Fitting a minibinder to a TetR family protein

How should a binder meet a surface where aromatic and aliphatic side chains lie among charged ones? Covering the first kind sheds water favorably, while covering the second carries a cost unless a polar partner is supplied. That was the problem posed by this largely helical site on a bacterial regulatory protein of the TetR family.

The target sequence was: MPNLETSSKKLHIIRTAIGLFTTYGFHTAGVDLITKECDVPKATLYNYFRSKEGLIEMCIAFQKSLLKEEVLAIIYSSHYRTPTDKIKEIVVLHVNLNSLYHLLLKAFFEIKGTYPQAYRMAIEYRKWLIRELFDLIFSLETRALKLDADMVLNLIDGLMFGFLSTNSLSKRDEVLERFFMPVR

The starting minibinder, 65 residues long, was: DEELLEYVIETGKEAVRGAREAEKTDPKRAAVYFEAIYFKLESYAYAAGMSEEELRELMREVMKA

Modelled complex:
């Protein structure tokens, strides 16, 4: 059986493609640009991924997996002692420089019609995160609604829109305090 | 661009419907939901370079939910 413990070349292509898709968008970053930036032949890319669509799916899967691991690390961490602290750290994880979430956010609106399988993978992350956020909020308030978790995700998206346009995080802490009850 | 706008409108309408349902029993909680919705739309509008009039039109469209 082939050992696909991410060969350095396959992983190099994935990481490079993630950077290009995040910067230029899924449509603009073509195979020619990607292979040039990776310094690999087109044949090598097609051997690993079969198509641009297959590469996009792998990029989405890779980022989703890493981001889920980071969220779970926060949830199960003994370092973050309260559910409120965990929620705040999840927001910080999504809204920062080099956020793993940036590619997924771009996918939500760029690829629904053109790469529907990759789109579904990105949307499944959103659904998963809503469930995890609800569980945290419910542990603080037994009257929690799914809508409360949806609103946290709305705040994350809004903060990302602001951060990506200004490269400033100054609003993040203010927003967290306004929309979450301060711990007393 | 156009895809992002569609995404923002659809997710905004979904949130407004939820906030209006919550408003029937918990107006203070619903007010917080509406503030979050407004923040997202304002942030998007700023990032998209929208005029104040375009933001108001976006708000009206989302509030049609």
């Amino acid at each position: 059986m082939p050992n696909l413990e991410t060969s350095s070349k396959k992983l190099h292509i994935i990481r490079t493609a993630i950077g290009l898709f995040t910067t230029y968008g899924f449509h603009t970053a073509g195979v020619d640009l990607i292979t040039k930036e990776c310094d690999v032949p087109k044949a090598t890319l097609y051997n690993y991924f079969r198509s641009k669509e297959g590469l996009i799916e792998m990029c989405i899967a890779f980022q989703k997996s890493l981001l889920k691991e980071e969220v779970l690390a926060i949830i199960y961490s003994s370092h973050y002692r309260t559910p409120t602290d965990k929620i705040k750290e999840i927001v910080v994880l999504h809204v920062n420089l080099n956020s793993l979430y940036h590619l997924l956010l771009k996918a939500f609106f760029e690829i629904k019609g053109t790469y529907p399988q990759a789109y579904r993978m990105a949307i499944e992350y959103r659904k998963w995160l809503i469930r995890e956020l609800f569980d945290l909020i419910f542990s603080l308030e037994t009257r929690a609604l799914k809508l409360d978790a949806d609103m946290v995700l709305n705040l994350i998206d809004g903060l990302m829109f602001g951060f990506l346009s200004t490269n400033s995080l100054s609003k993040r802490d203010e927003v967290l305090e306004r929309f979450f009850m301060p711990v007393r | 661009d156009e895809e992002l706008l569609e995404y923002v409108i659809e997710t905004g309408k979904e949130a407004v419907r939820g906030a209006r349902e919550a408003e029937k029993t918990d107006p203070k909680r619903a007010a917080v939901y509406f503030e979050a919705i407004y923040f997202k739309l304002e942030s998007y509008a700023y990032a998209a370079g929208m005029s104040e009039e375009e933001l108001r039109e976006l708000m009206r469209e989302v509030m049609k939910a």

All structures and effects on binding described here were computed, and none was measured. At the start, the binder's first helix lay against target F108, F109 and F161, while its second ran past target M151, G158 and F179. Each round made substitutions in the binder and compared the result with the current lead, the best design up to that point.

Round 1. K40→M was computed to be favorable and became the current lead. On the second helix, the lysine had formed a salt bridge with target D157 and a hydrogen bond with N154, but it also lay near the positive charge of target R126. Methionine simply rested against N154, while binder Y7 gained a hydrogen bond to D157. Relief of charge repulsion may have outweighed the lost polar bonds.

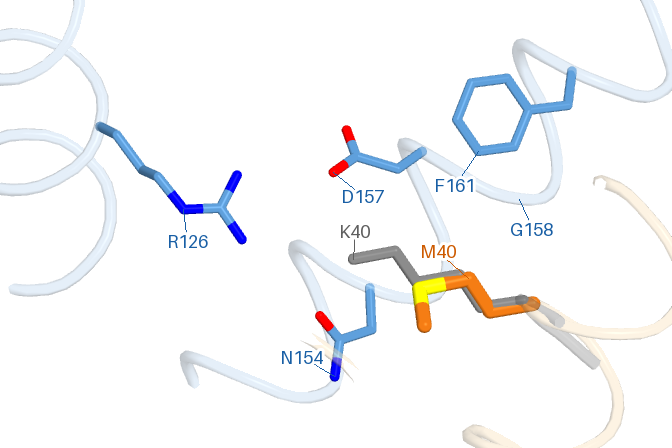
K40→M, with the old side chain in gray, the new one in orange, and target R126, N154, D157 and F161 in blue. Throughout, dashed lines are the polar contacts of just the one model drawn; the text counts only contacts that most of the models share.

Round 2. Y7→R came out behind in the prediction and was dropped. This first-helix tyrosine had packed against target F108 and F109 while hydrogen bonding to R126 and D157. The variant could not be placed reliably, so it is only an inference that arginine missed the aromatic packing or was repelled by R126.

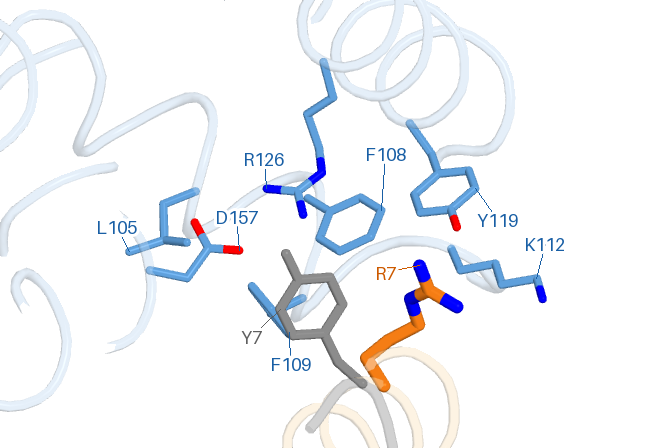
Y7→R among target F108, F109, R126 and D157.

Round 3. R29→S gave a predicted loss, and the arginine stayed. From the second helix, it had hydrogen bonded to the backbone of target R143 and leaned on L145. Serine was probably too short to reach that loop, although the variant's position was too uncertain to show this.

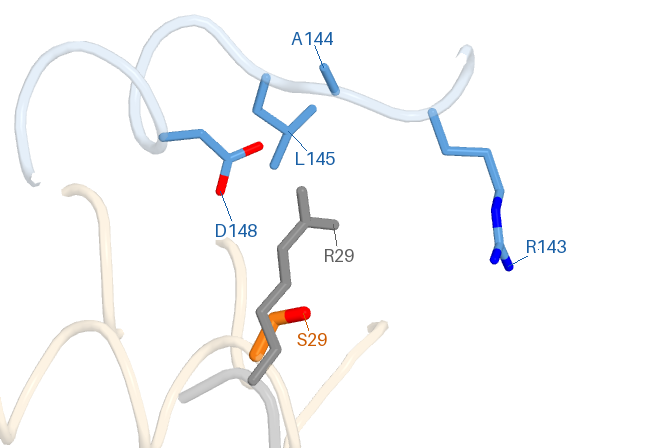
R29→S beside target R143, A144, L145 and D148.

Round 4. Y44→A + A47→L was predicted to stabilize the complex, and both substitutions were carried forward. These second-helix positions both touched target F161 before and after, but leucine also reached target L164 and S165. Elsewhere, binder Y7 gained contact with F161, and binder E3 a hydrogen bond to target H27. Moving bulk one turn along the helix plausibly improved the fit around the phenyl ring, though neither substitution was tested alone.

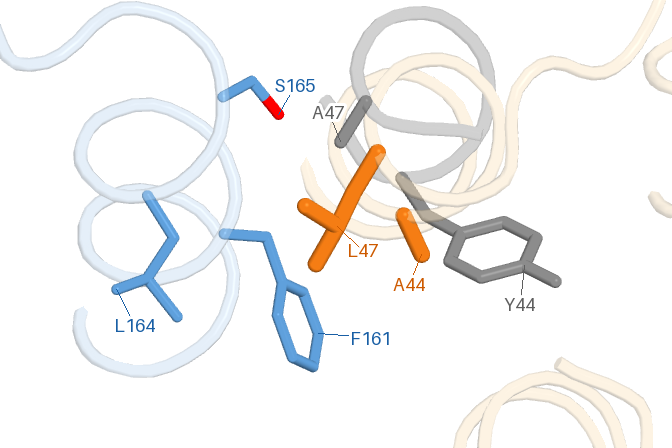
Y44→A + A47→L with target F161, L164 and S165.

Round 5. V8→A + A19→S left predicted binding about the same, so the current lead was retained. On the first helix, shortening V8 removed its contact with target F161, while serine at 19 only grazed target L147 and M151. Binder Y7 and Y33 picked up packing elsewhere, which may have offset what was lost.

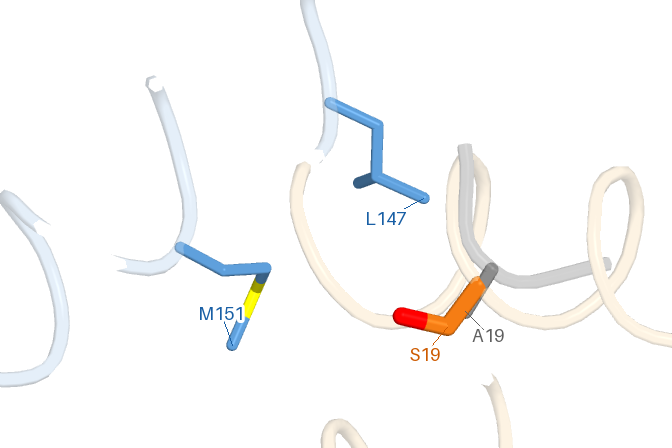
A19→S near target L147 and M151.

Round 6. A19→G + R29→E was computed to be strongly unfavorable and was discarded. In the current lead, binder R29 formed a salt bridge with target D148; glutamate gave that up and lay against target K146. Glycine lost the alanine's faint contact with target L147. An acid near D148 and a more flexible first helix were both plausible costs, but their shares could not be separated.

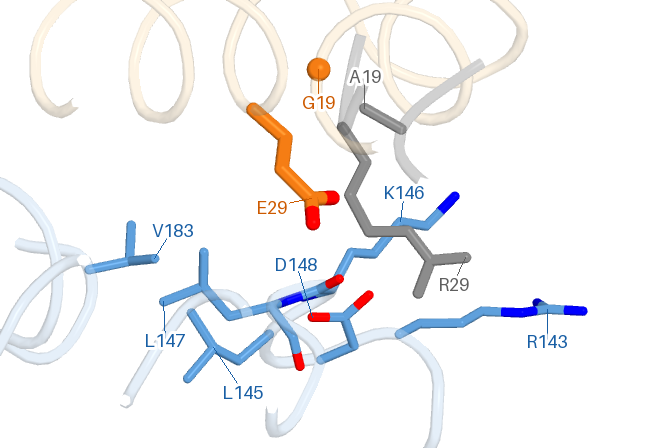
A19→G + R29→E with target R143, K146, L147 and D148.

Round 7. Y33→L brought a large predicted loss and was not kept. The tyrosine, on the second helix, had covered target L147, D148 and M151 and hydrogen bonded to D148. Leucine touched M151 and F179 instead, and the binder shifted, losing salt bridges to target K112 and K146. Hydrophobicity alone was apparently no replacement for a ring tipped with a hydroxyl.

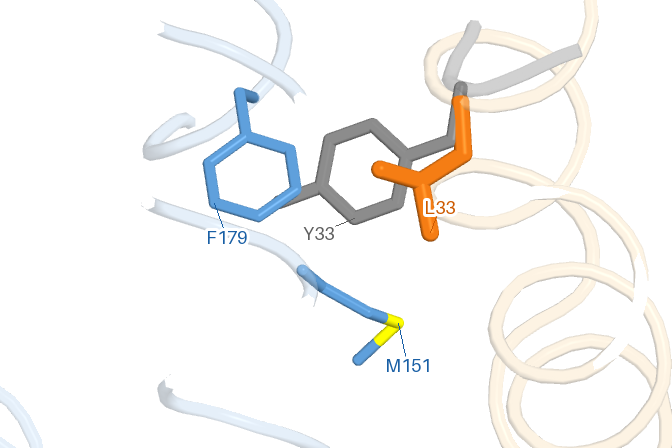
Y33→L with target M151 and F179, the old binder superimposed on the new pose.

Round 8. Y7→M + Y33→L came out far behind in the prediction, leaving the current lead in place. No dependable arrangement of the complex emerged, so the new contacts were unknown. Both tyrosines had combined packing with hydrogen bonds to target aspartates, and replacing them presumably removed an anchor from each helix.

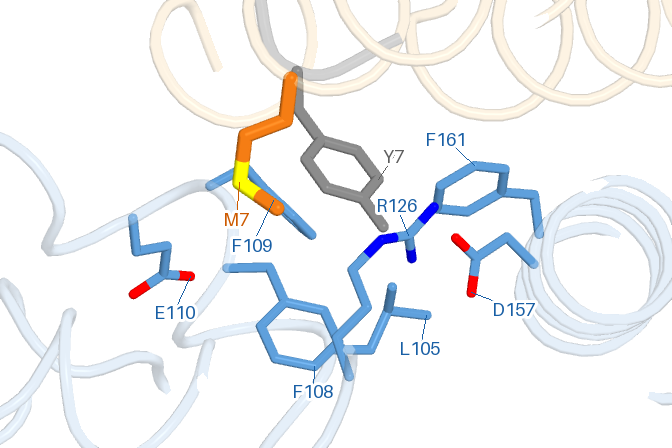
Y7→M with target F108, F109, R126 and D157, the variant superimposed on the earlier design's pose.

Round 9. A15→N + Y46→E was expected to enhance affinity, and the pair entered the current lead. On the first helix, alanine had scarcely reached target L147, M151 and N154; asparagine packed against the first two and hydrogen bonded to the third. Position 46, on the second helix, only brushed target S165 with either residue. The contacts pointed to the new amide as the likelier contributor, without isolating it.

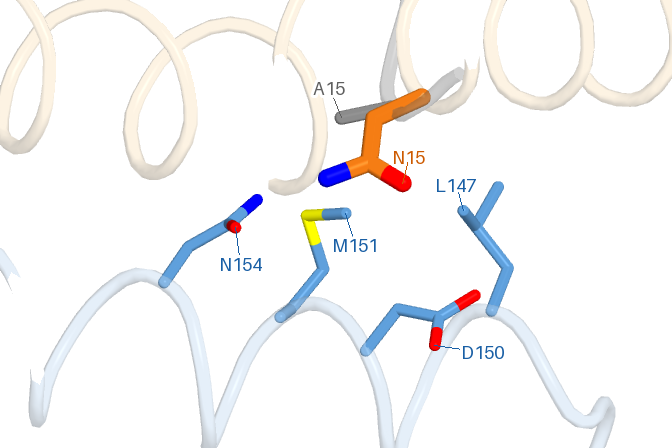
A15→N facing target L147, D150, M151 and N154.

Round 10. A36→H + A44→W was predicted to destabilize the complex severely and was rejected. These second-helix alanines had sat against target M151 and F161, respectively. Histidine met target F179 instead, tryptophan merely skimmed G158, and binder E3 and V8 lost packing on the first helix. The larger rings may have kept the binder from seating closely.

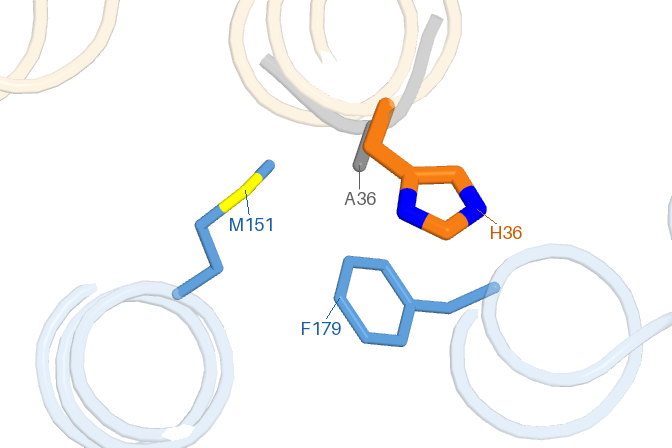
A36→H with target M151 and F179, the old binder overlaid on the new pose.

Round 11. A36→R + S43→D was expected to reduce affinity, so neither substitution was retained. Arginine kept contact with target M151 and added a hydrogen bond to the backbone of F179. Aspartate, however, lost the serine's packing and hydrogen bond at target G158. The binder shifted, and its Y7 lost the bond to target D157. Bulk or charge at these close approaches probably cost more than the new bond returned.

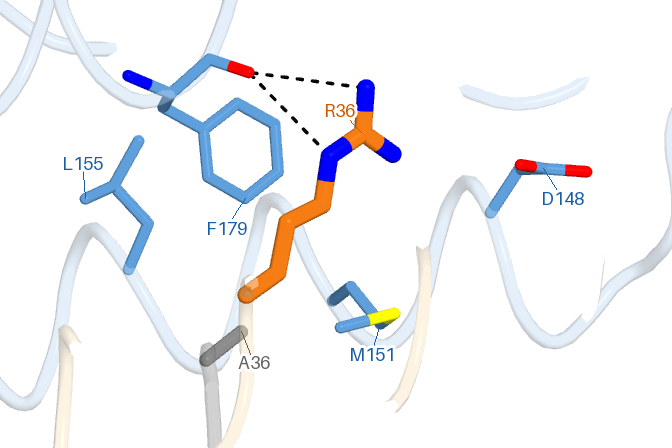
A36→R among target D148, M151, L155 and F179.

Round 12. For Y33→N + L47→S, the predicted loss was large, and the current lead stood. Asparagine still touched target L147 and M151 but no longer engaged D148. Serine kept target F161 but let go of L164 and S165. Both second-helix positions thus covered less of the target, a likely reason for their joint result.

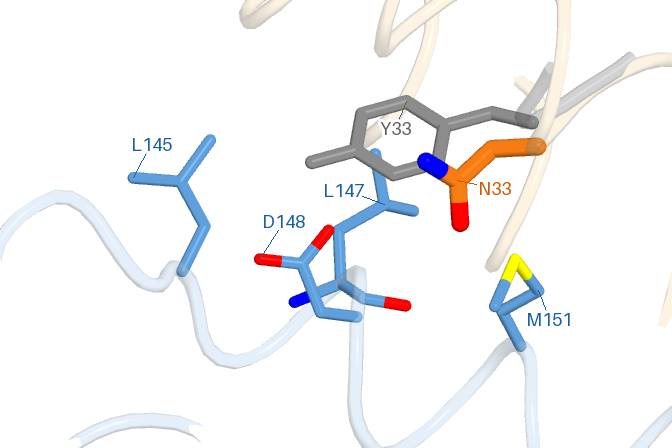
Y33→N beside target L145, L147, D148 and M151.

Round 13. T11→I + S43→G came out ahead in the prediction and was carried forward. On the first helix, isoleucine packed against target R126, which threonine had hardly reached. Glycine surrendered the hydrogen bond to target G158 and lay lightly over G158, F161 and G162, while binder E46 gained a backbone hydrogen bond with target S165. Better packing at 11, closer approach of the helices at 43, or both could have been responsible.

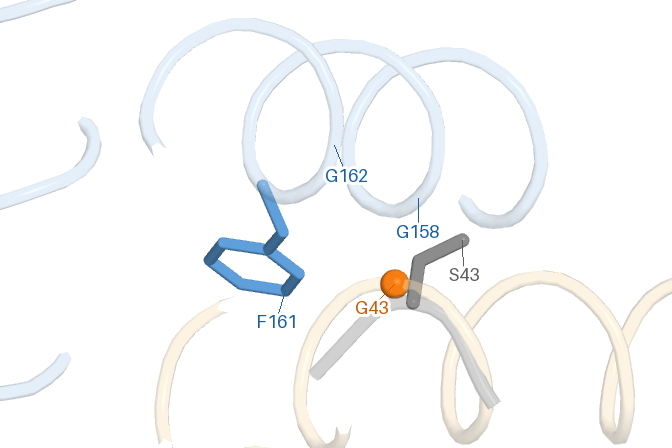
S43→G opposite target G158, F161 and G162.

Round 14. Y7→V + N15→R was computed to be highly unfavorable and was set aside. Valine still touched target F108 and F109 but lost F161 and the hydrogen bonds to R126 and D157. Arginine traded the asparagine's contacts with target L147 and N154 for a salt bridge with D150. That new charge pair seemingly could not make up for the interactions lost along the first helix.

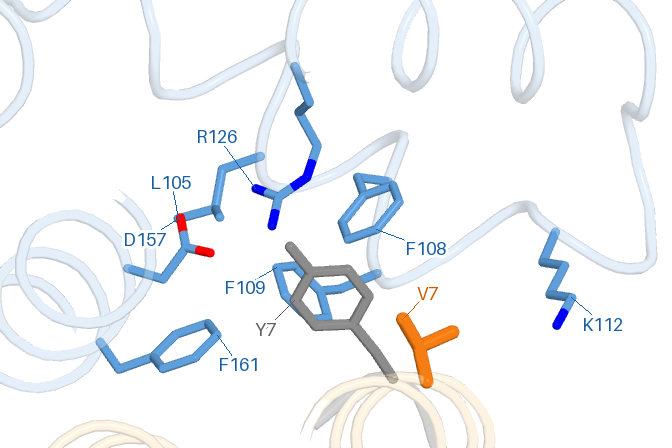
Y7→V with target F108, F109, K112, R126, D157 and F161.

Round 15. E3→W + I11→E was expected to reduce affinity sharply and was not adopted. Near the binder's N terminus, tryptophan preserved packing against target F109 and E110 but lost the hydrogen bond to H27. Glutamate at 11 replaced packing on target R126 with a salt bridge. The lost bond or the price of stripping water from a carboxylate may have mattered, but the contacts did not readily explain so large an effect.

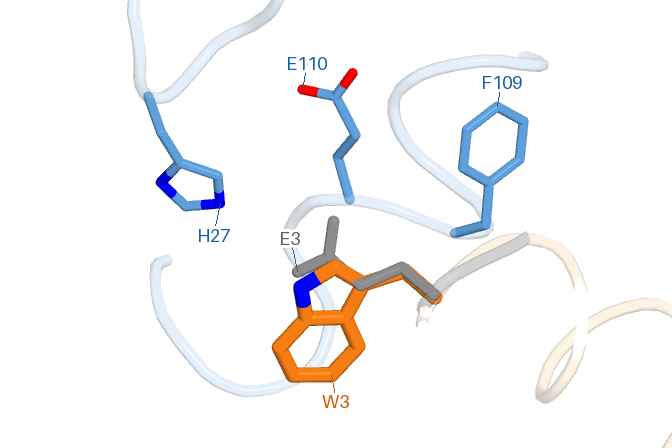
E3→W next to target H27, F109 and E110.

Round 16. F39→I produced a predicted gain and was kept. On the second helix, phenylalanine had contacted target L155, G158, L159 and V175. Isoleucine retained L155 and V175 and added F179, while binder A36 gained contact with L155. The smaller, branched side chain seemed to fit this hydrophobic patch more snugly.

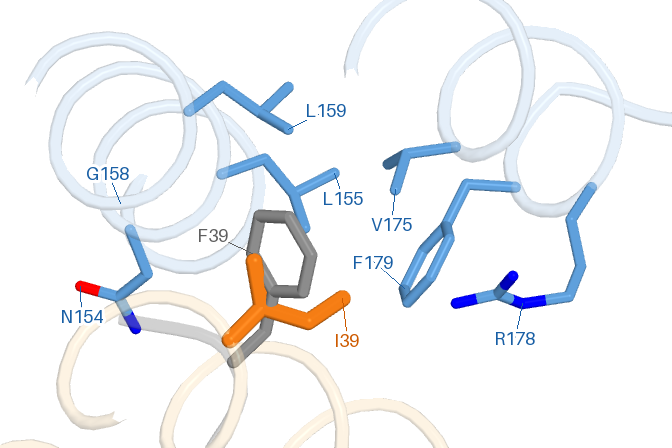
F39→I among target L155, G158, L159, V175 and F179.

That last design was the best overall, with a confidently modelled interface, and it came out far ahead of the start in the prediction. It carried T11→I + A15→N + F39→I + K40→M + S43→G + Y44→A + Y46→E + A47→L.

Its sequence was: DEELLEYVIEIGKENVRGAREAEKTDPKRAAVYFEAIYIMLEGAAELAGMSEEELRELMREVMKA

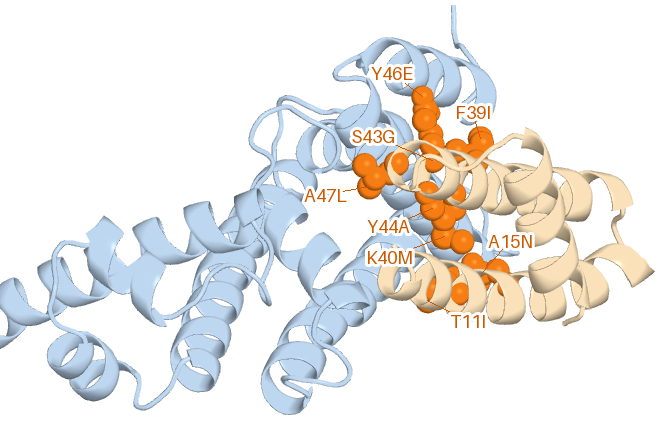
The whole final complex, with the target in pale blue, the binder in pale orange, and side chains that differ from the start as orange spheres.

What, then, did this target want from a binder? The predictions favored tyrosines at binder positions 7 and 33, each pairing ring packing with a hydrogen bond to a target aspartate. Around them, they favored arginine at 29 near target R143 and D148, and neutral methionine over lysine at 40. Isoleucine at 39 suited the patch formed by target L155, V175 and F179.

On evidence from paired substitutions, the predictions also favored leucine at 47 against target F161 and L164, isoleucine at 11 against R126, and hydrogen bonding from glutamate at 3 and asparagine at 15. Small residues were preferred at 36, 43 and 44. The changes to avoid, by these predictions, were replacing either tyrosine, removing or reversing the charge at 29, and crowding those small positions with bulky or charged groups. A new salt bridge was no guarantee of a predicted gain when it came at the expense of existing packing and hydrogen bonds.